Biochemist: Which surface does this minibinder cover on its target, glutaredoxin arsenate reductase from Cyanobacteriota?

Target: MKKVMFVCRRNSCRSQMAEGLAKTLGKGKINVTSSGLEASRVHPTAVKVMSEIGIDISNQTSDSLSDFKADDYDVVISMCGCGTSLPSEWVTQEVFEDWELDDPDGQPIETFHRVRDEIKEQVAKLIDRLS

Starting binder: QSEEERIERMARRRARNAKKYDYILEQHAREKLGEEAARRMSLAELEELALDYLKRRVRRKLRRQQ

Folding the sequences together gives this model.
Amino acid sequence: MKKVMFVCRRNSCRSQMAEGLAKTLGKGKINVTSSGLEASRVHPTAVKVMSEIGIDISNQTSDSLSDFKADDYDVVISMCGCGTSLPSEWVTQEVFEDWELDDPDGQPIETFHRVRDEIKEQVAKLIDRLS
Amino acid sequence: QSEEERIERMARRRARNAKKYDYILEQHAREKLGEEAARRMSLAELEELALDYLKRRVRRKLRRQQ
């Protein structure tokens, strides 16, 4: 089973939504973790927009990428165009992609909805490529 | 194919994927040799430096799967 790491700067919005979507859509197919360049908190607006599509991320945690070992993962996804900020061990995986999604933090909820839906599409495509 | 040929093939695939993003190989060299040294390296030199590292990572991964 492939191990997938979703990374953004603070592990609060994009990577949290990606974790929730990937755990749901990829259940039984992939092992999913998320982290950030810095740990923070799961954003309450991310929790809200995910619950609107039936996915509960309120119990997910915000974690630092430095707490994980790159050799334990197969697939690394940067949400934020942050590939230049990641240690080279994380971006030199067999599968590395940088999705460069807009940061919804500090934006209206409509931006969270749009970014959530973009993540859902990308996660579904990723799972299909890994199968 | 021998185990070493398999390791080299897998490492070269990772190197090709790394080249899809123009910053990855230079970033690796900056971490290993420092920014000034990495800035002076050609793409071929950057790839060769990364390939040795990628072979070691592939070898570790294959041993964990045994």

Structural biologist: A patch of short helices, loops and a strand, mixing acidic and hydrophobic side chains. Every structure here, and every gain, loss or lack of change, is computed rather than measured. Residues we mention from 70 upward are the target's; lower numbers are the binder's. Each round modifies the incumbent, the best design so far.

Biochemist: First, lysine in place of Gln27, which touches Thr84 and hydrogen-bonds to Leu86's backbone?

Structural biologist: A predicted gain, and the new incumbent. Lysine bonds to both residues' backbones and reaches Ser88; its charged tip probably suits their carbonyls.

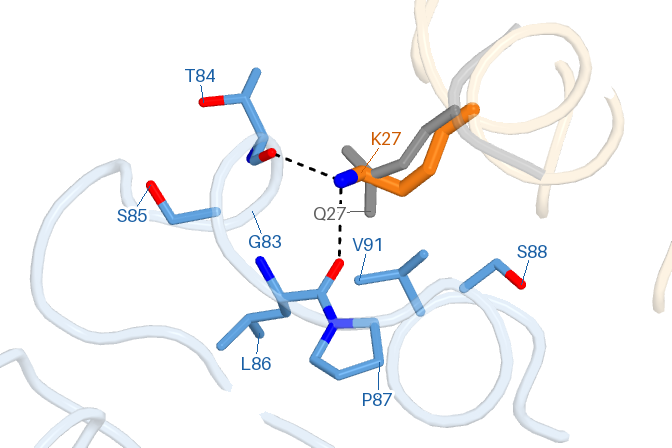
Lysine (orange) in place of Gln27 (gray), with target residues including Thr84, Leu86 and Ser88 in blue. Dashes in these pictures mark polar contacts in a single prediction; the text counts only contacts that most of the models share.

Biochemist: Next, leucine in place of Asn17, phenylalanine of Ile24, histidine of Arg57 and lysine of Arg60?

Structural biologist: Asn17 bonds to Glu94's backbone, Ile24 rests against Val91 and Phe96, and both arginines form salt bridges with Asp71. The variant scores far below the incumbent. It has no reliable placement, and no single substitution can be blamed.

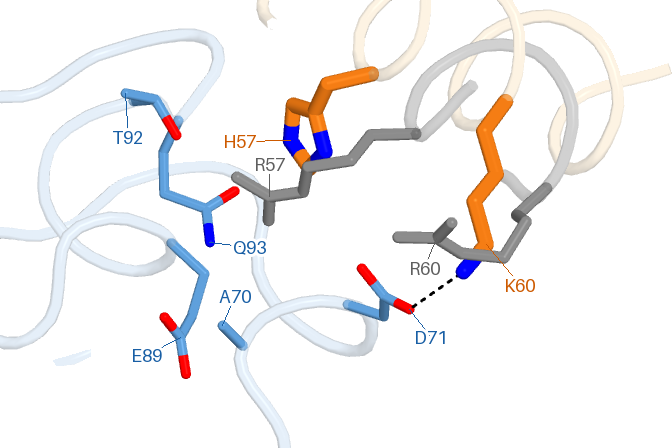
Histidine and lysine in place of Arg57 and Arg60, near target Asp71.

Biochemist: Histidine in place of Arg14, glutamate of Asn17, serine of Lys27 and phenylalanine of Arg57?

Structural biologist: Their partners include Gln93, Glu94, Leu86 and Asp71, respectively. A large predicted loss, with no dependable complex. Shedding positive charge probably suits this acidic surface poorly.

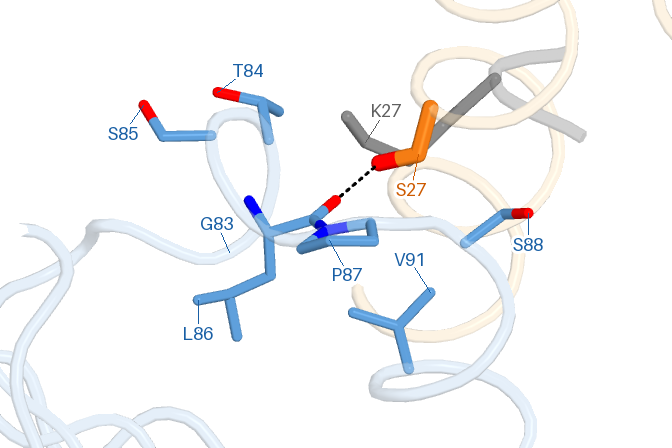
Serine in place of Lys27, near target Thr84 and Leu86.

Biochemist: What about phenylalanine in place of Tyr21, a loop residue touching Phe96 and bonding to Asp98's backbone?

Structural biologist: Predicted affinity is much lower, and the placement uncertain. The hydroxyl's hydrogen bond may matter in this sequence.

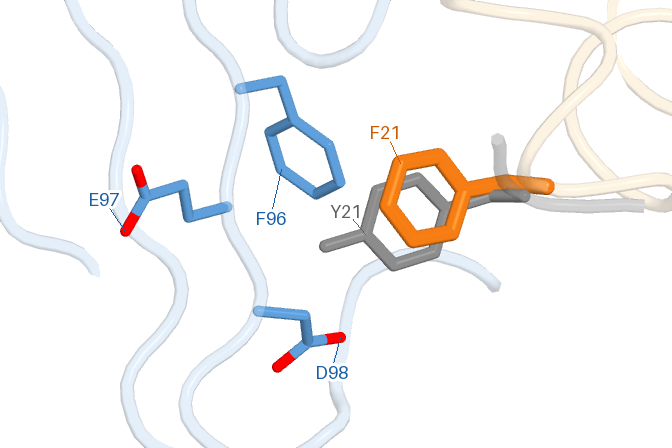
Phenylalanine in place of Tyr21, near target Phe96 and Asp98.

Biochemist: Lysine in place of Arg14, asparagine of Glu31, tyrosine of Arg57 and phenylalanine of Arg60?

Structural biologist: Arg14 meets Gln93, Glu31 bonds to Ser88, and the other arginines hold Asp71. This is far less likely to bind, by the model, which cannot dock it convincingly. Neither aromatic ring can replace a salt bridge, which may contribute.

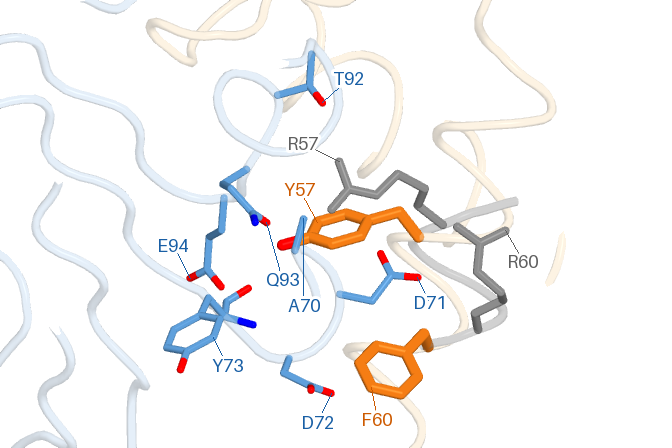
Tyrosine and phenylalanine in place of Arg57 and Arg60, overlaid on the incumbent's pose near target Asp71.

Biochemist: Methionine in place of Tyr53, which only grazes Glu89 and Thr92?

Structural biologist: It scores far below the incumbent, without a trustworthy arrangement. Such faint contacts don't explain that.

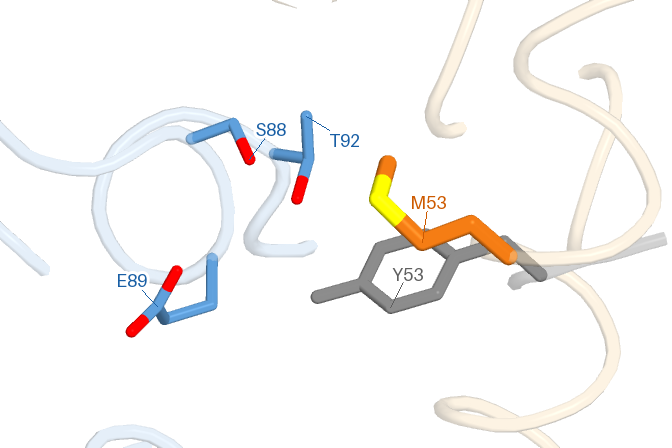
Methionine in place of Tyr53, near target Glu89 and Thr92.

Biochemist: Leucine in place of Ala15, in the first helix, with no lasting target contact?

Structural biologist: Predicted affinity is higher, so it stays. Leucine makes no steady contact either, but Lys27 shifts its packing from Thr84 toward Pro87, and His28 settles against Ser88. The effect may be indirect, through the binder's own packing.

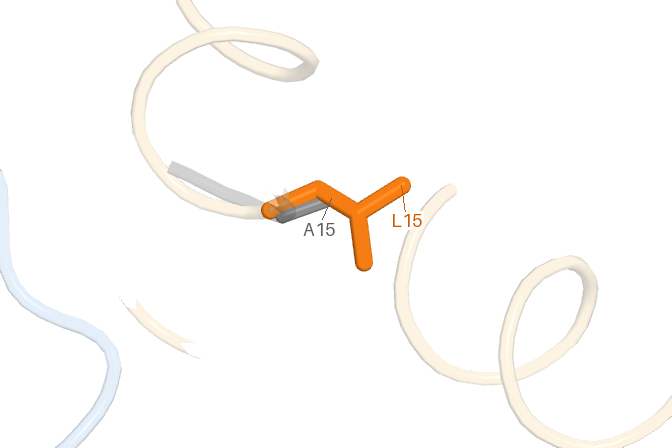
Leucine in place of Ala15, with no target residue nearby.

Biochemist: Leucine in place of Ile24, arginine of both Lys27 and Lys61, and tryptophan of Arg64?

Structural biologist: Ile24 meets Val91 and Phe96, Lys27 holds the Thr84 and Leu86 backbones, and Lys61 and Arg64 pair with Asp74 and Asp72. The round brings a large predicted loss. With the geometry unresolved, so is the cause.

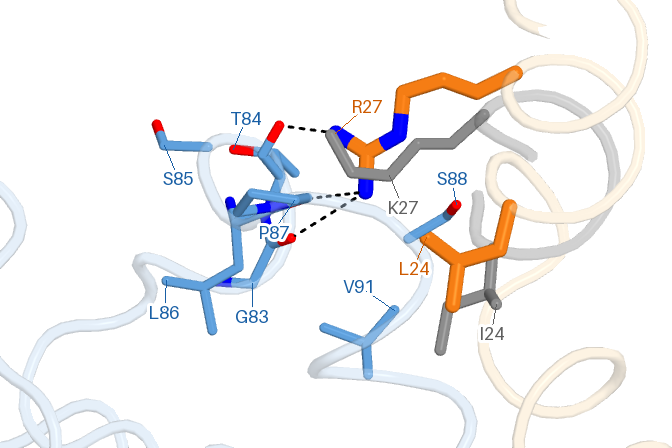
Arginine and leucine in place of Lys27 and Ile24, near target Leu86 and Val91.

Biochemist: Phenylalanine in place of His28, which touches and hydrogen-bonds to Ser88 from the second helix?

Structural biologist: That scores below the incumbent. The ring still touches Ser88 but cannot hydrogen-bond, the likely cost.

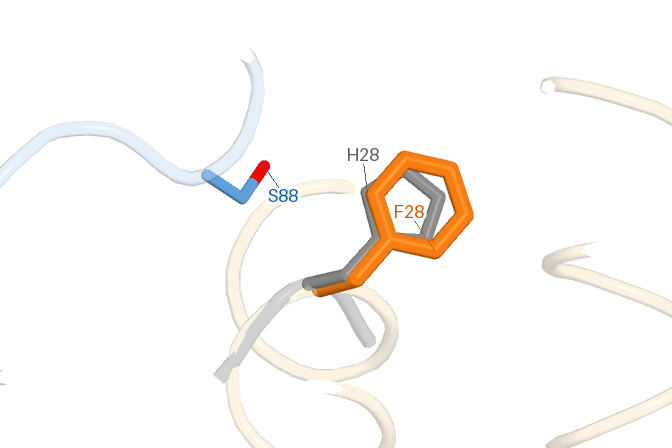
Phenylalanine in place of His28, beside target Ser88.

Biochemist: Phenylalanine in place of Tyr21 again, with lysine in place of Leu43, leucine of Ala50 and glutamate of Gln65?

Structural biologist: Only Tyr21 has steady target contacts, with Phe96 and Asp98. The combination scores above the incumbent, and all four carry forward. Phe21 keeps Phe96 without the Asp98 bond, Leu50 reaches Thr92, and the other two stay uninvolved. Asn17's backbone partner changes from Glu94 to Phe96. Leu50's packing may offset the missing hydroxyl, but its contribution isn't isolated.

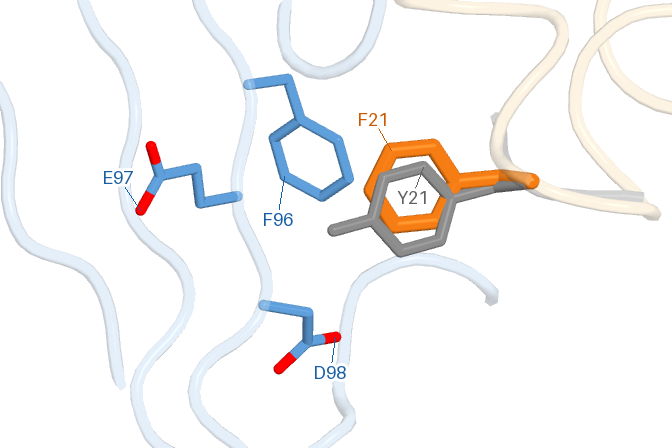
Phenylalanine in place of Tyr21, beside target Phe96, Glu97 and Asp98.

Biochemist: Lysine in place of Arg14, alanine of Tyr23, glutamine of Arg60 and glutamate of Lys61?

Structural biologist: Arg14 lies against Gln93 and Glu94, Tyr23 covers Gly83 and Thr84, and the others pair with Asp71 and Asp74. Predicted affinity is far lower, and no clear binding mode emerges. Lost packing and charge repulsion could both contribute.

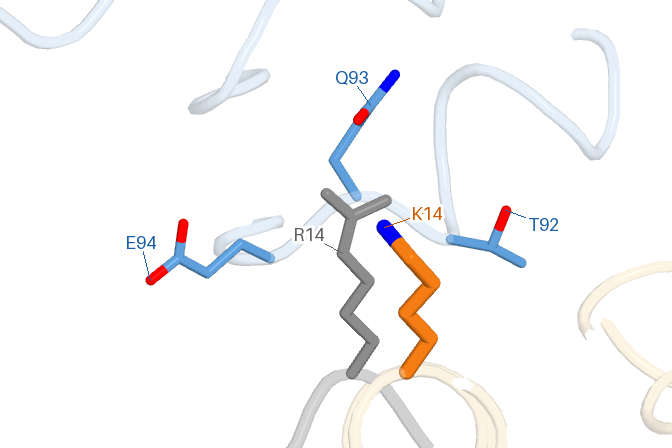
Lysine in place of Arg14, near target Gln93 and Glu94.

Biochemist: Glutamate in place of Asn17, valine of Phe21, aspartate of Glu31 and tryptophan of Arg64?

Structural biologist: The first two contact Phe96, Glu31 meets Pro87 and Ser88, and Arg64 bonds to Asp71's backbone. A large predicted loss follows, without a credible complex. Perhaps the shorter side chains at 21 and 31 fit less well.

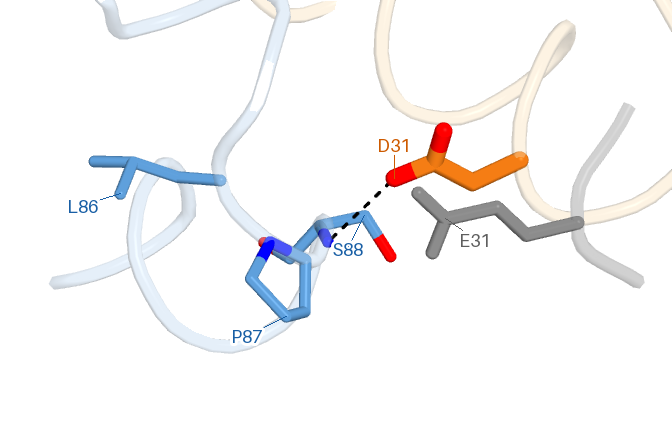
Aspartate in place of Glu31, near target Pro87 and Ser88.

Biochemist: And leucine in place of Ile24 alone, against Val91 and Phe96?

Structural biologist: It scores far below the incumbent. Leucine keeps Val91 but loses Phe96, and Leu50 leaves Thr92. These isomers differ in branching, so shape seems to matter.

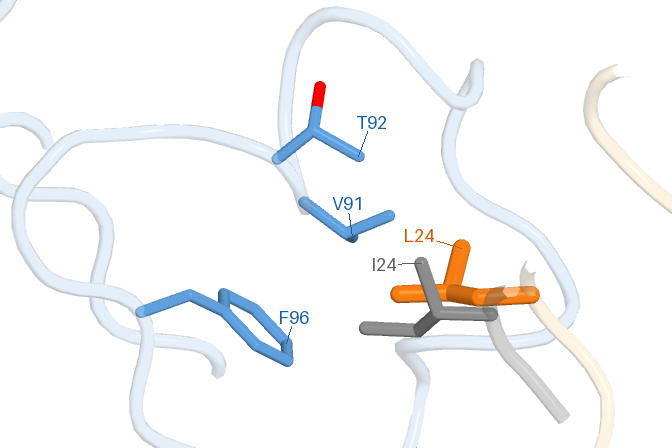
Leucine in place of Ile24, near target Val91 and Phe96.

Biochemist: Arginine in place of Phe21, which leans on Phe96?

Structural biologist: Less likely to bind, by the model. Arginine still touches Phe96, but Ile24 loses it. An aromatic ring may organize this hydrophobic cluster better.

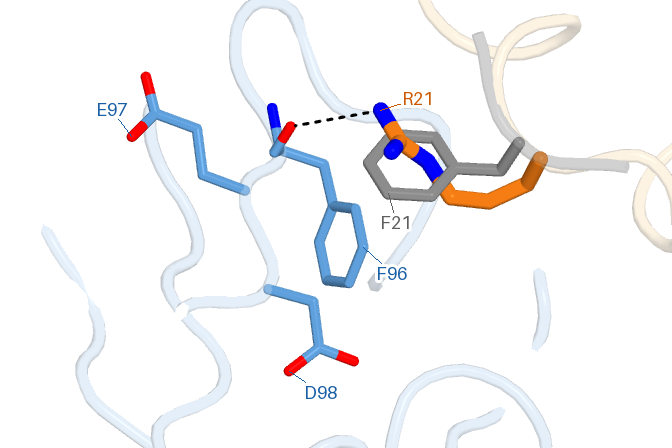
Arginine in place of Phe21, near target Phe96.

Biochemist: Lysine in place of Arg13, tyrosine of Asn17, asparagine of Arg57 and methionine of Arg64?

Structural biologist: Arg13 has no steady partner, Asn17 and Arg64 bond to target backbone, and Arg57 links Asp71, Glu89, Thr92 and Gln93. Predicted affinity is lower. Asn57 bonds only to Asp71, while Tyr17 and Met64 merely brush the target. The thinner polar network probably contributes.

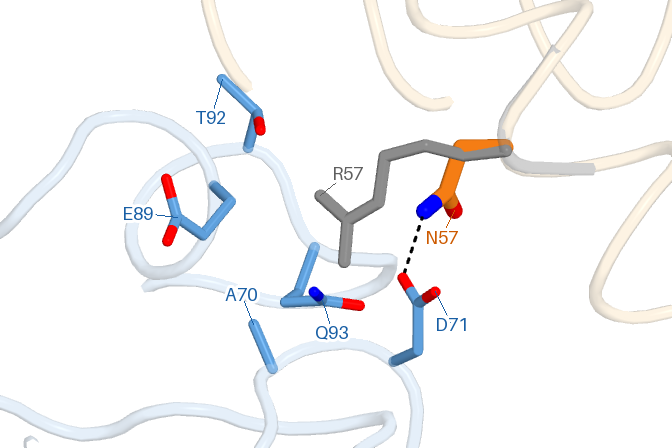
Asparagine in place of Arg57, near target Asp71, Thr92 and Gln93.

Biochemist: Arginine in place of Ile24, at Val91 and Phe96?

Structural biologist: A large predicted loss, leaving the binder's position unsettled. A long, charged side chain presumably fits this hydrophobic spot badly.

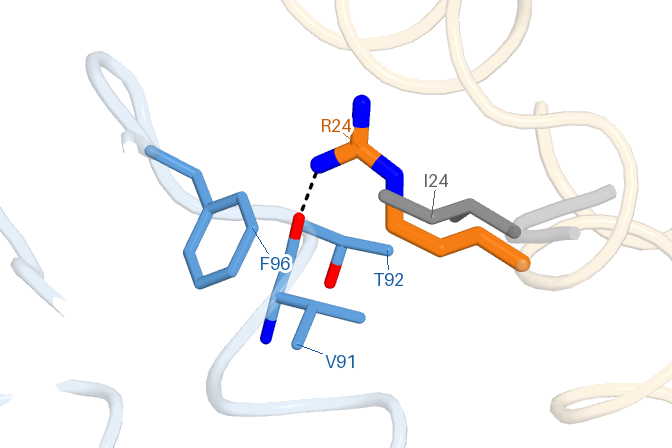
Arginine in place of Ile24, near target Val91 and Phe96.

Biochemist: Tyrosine in place of Arg14, aspartate of Glu31, lysine of Arg60 and glutamate of Lys61?

Structural biologist: Their partners include Gln93, Pro87, Asp71 and Asp74, respectively. This round scores far below the incumbent. Lys60 preserves its salt bridge, but Tyr14 touches only Glu94, Asp31 only Ser88, and Glu61 disengages. Charge reversal beside Asp74 is one plausible cause.

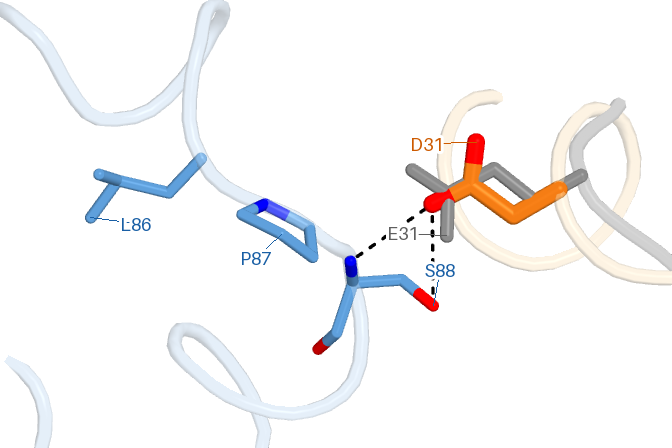
Aspartate in place of Glu31, beside target Leu86, Pro87 and Ser88.

Biochemist: Phenylalanine in place of Ile24, facing Val91 and Phe96?

Structural biologist: Predicted affinity is much lower. The ring meets Gly83 and Val91 but misses Phe96, while Tyr23 loses Gly83 and Leu50 loses Thr92. Its bulk apparently disturbs the surrounding fit.

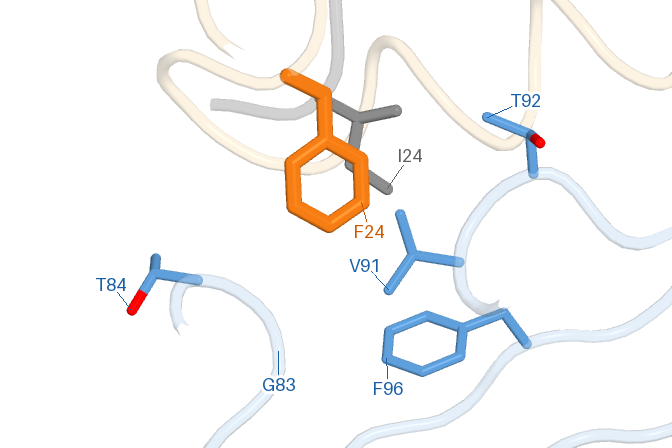
Phenylalanine in place of Ile24, near target Gly83, Val91 and Phe96.

Biochemist: Glutamate in place of Asn17, arginine of both Lys27 and Lys61, and methionine of Leu50?

Structural biologist: Asn17 bonds to Phe96's backbone, Lys27 nestles between Thr84 and Val91, Lys61 pairs with Asp74, and Leu50 touches Thr92. The variant is far less likely to bind, by the model. Met50 and Arg61 keep their partners, and Arg27 its backbone bonds, but Glu17 detaches and Ile24 loses Phe96. Weaker contact with that strand may be responsible.

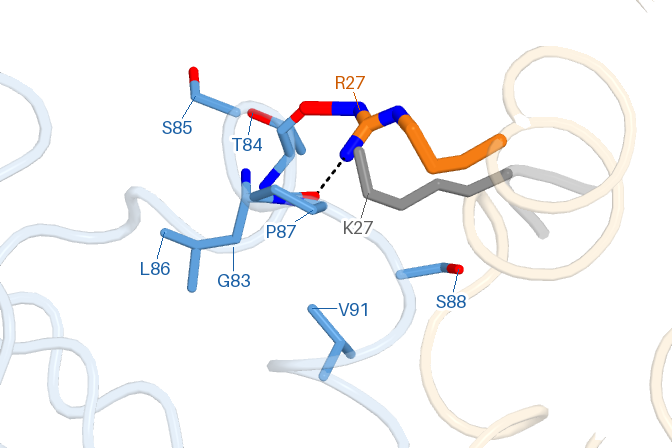
Arginine in place of Lys27, near target Thr84 and Leu86.

Biochemist: Which design comes out best?

Structural biologist: This one: QSEEERIERMARRRLRNAKKFDYILEKHAREKLGEEAARRMSKAELEELLLDYLKRRVRRKLRREQ

It carries Leu15, Phe21, Lys27, Lys43, Leu50 and Glu65, and scores far above the start, with a confidently predicted interface.

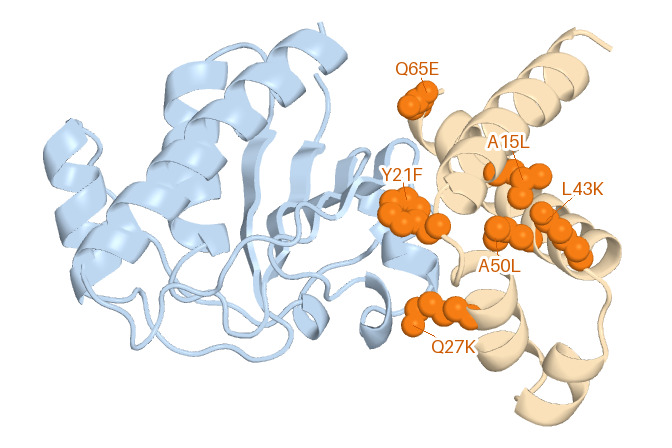
The final complex, target pale blue and binder pale orange, with side chains differing from the start as orange spheres.

Biochemist: So what does this target want from a binder?

Structural biologist: The predictions favor a closely fitted hydrophobic center: isoleucine at 24 against Val91 and Phe96, with an aromatic ring at 21. Around Thr84 to Ser88, they favor hydrogen bonds from Lys27, His28 and Glu31. Along the fourth helix, they favor positive side chains at 57, 60 and 61 facing Asp71 and Asp74, though those positions, like 31, change only in combinations.

They disfavor leucine, phenylalanine or arginine at 24, phenylalanine at 28, methionine at 53, and combinations placing glutamate at 17 or 61. Context matters too: phenylalanine at 21 is a large predicted loss alone, yet belongs to the best design.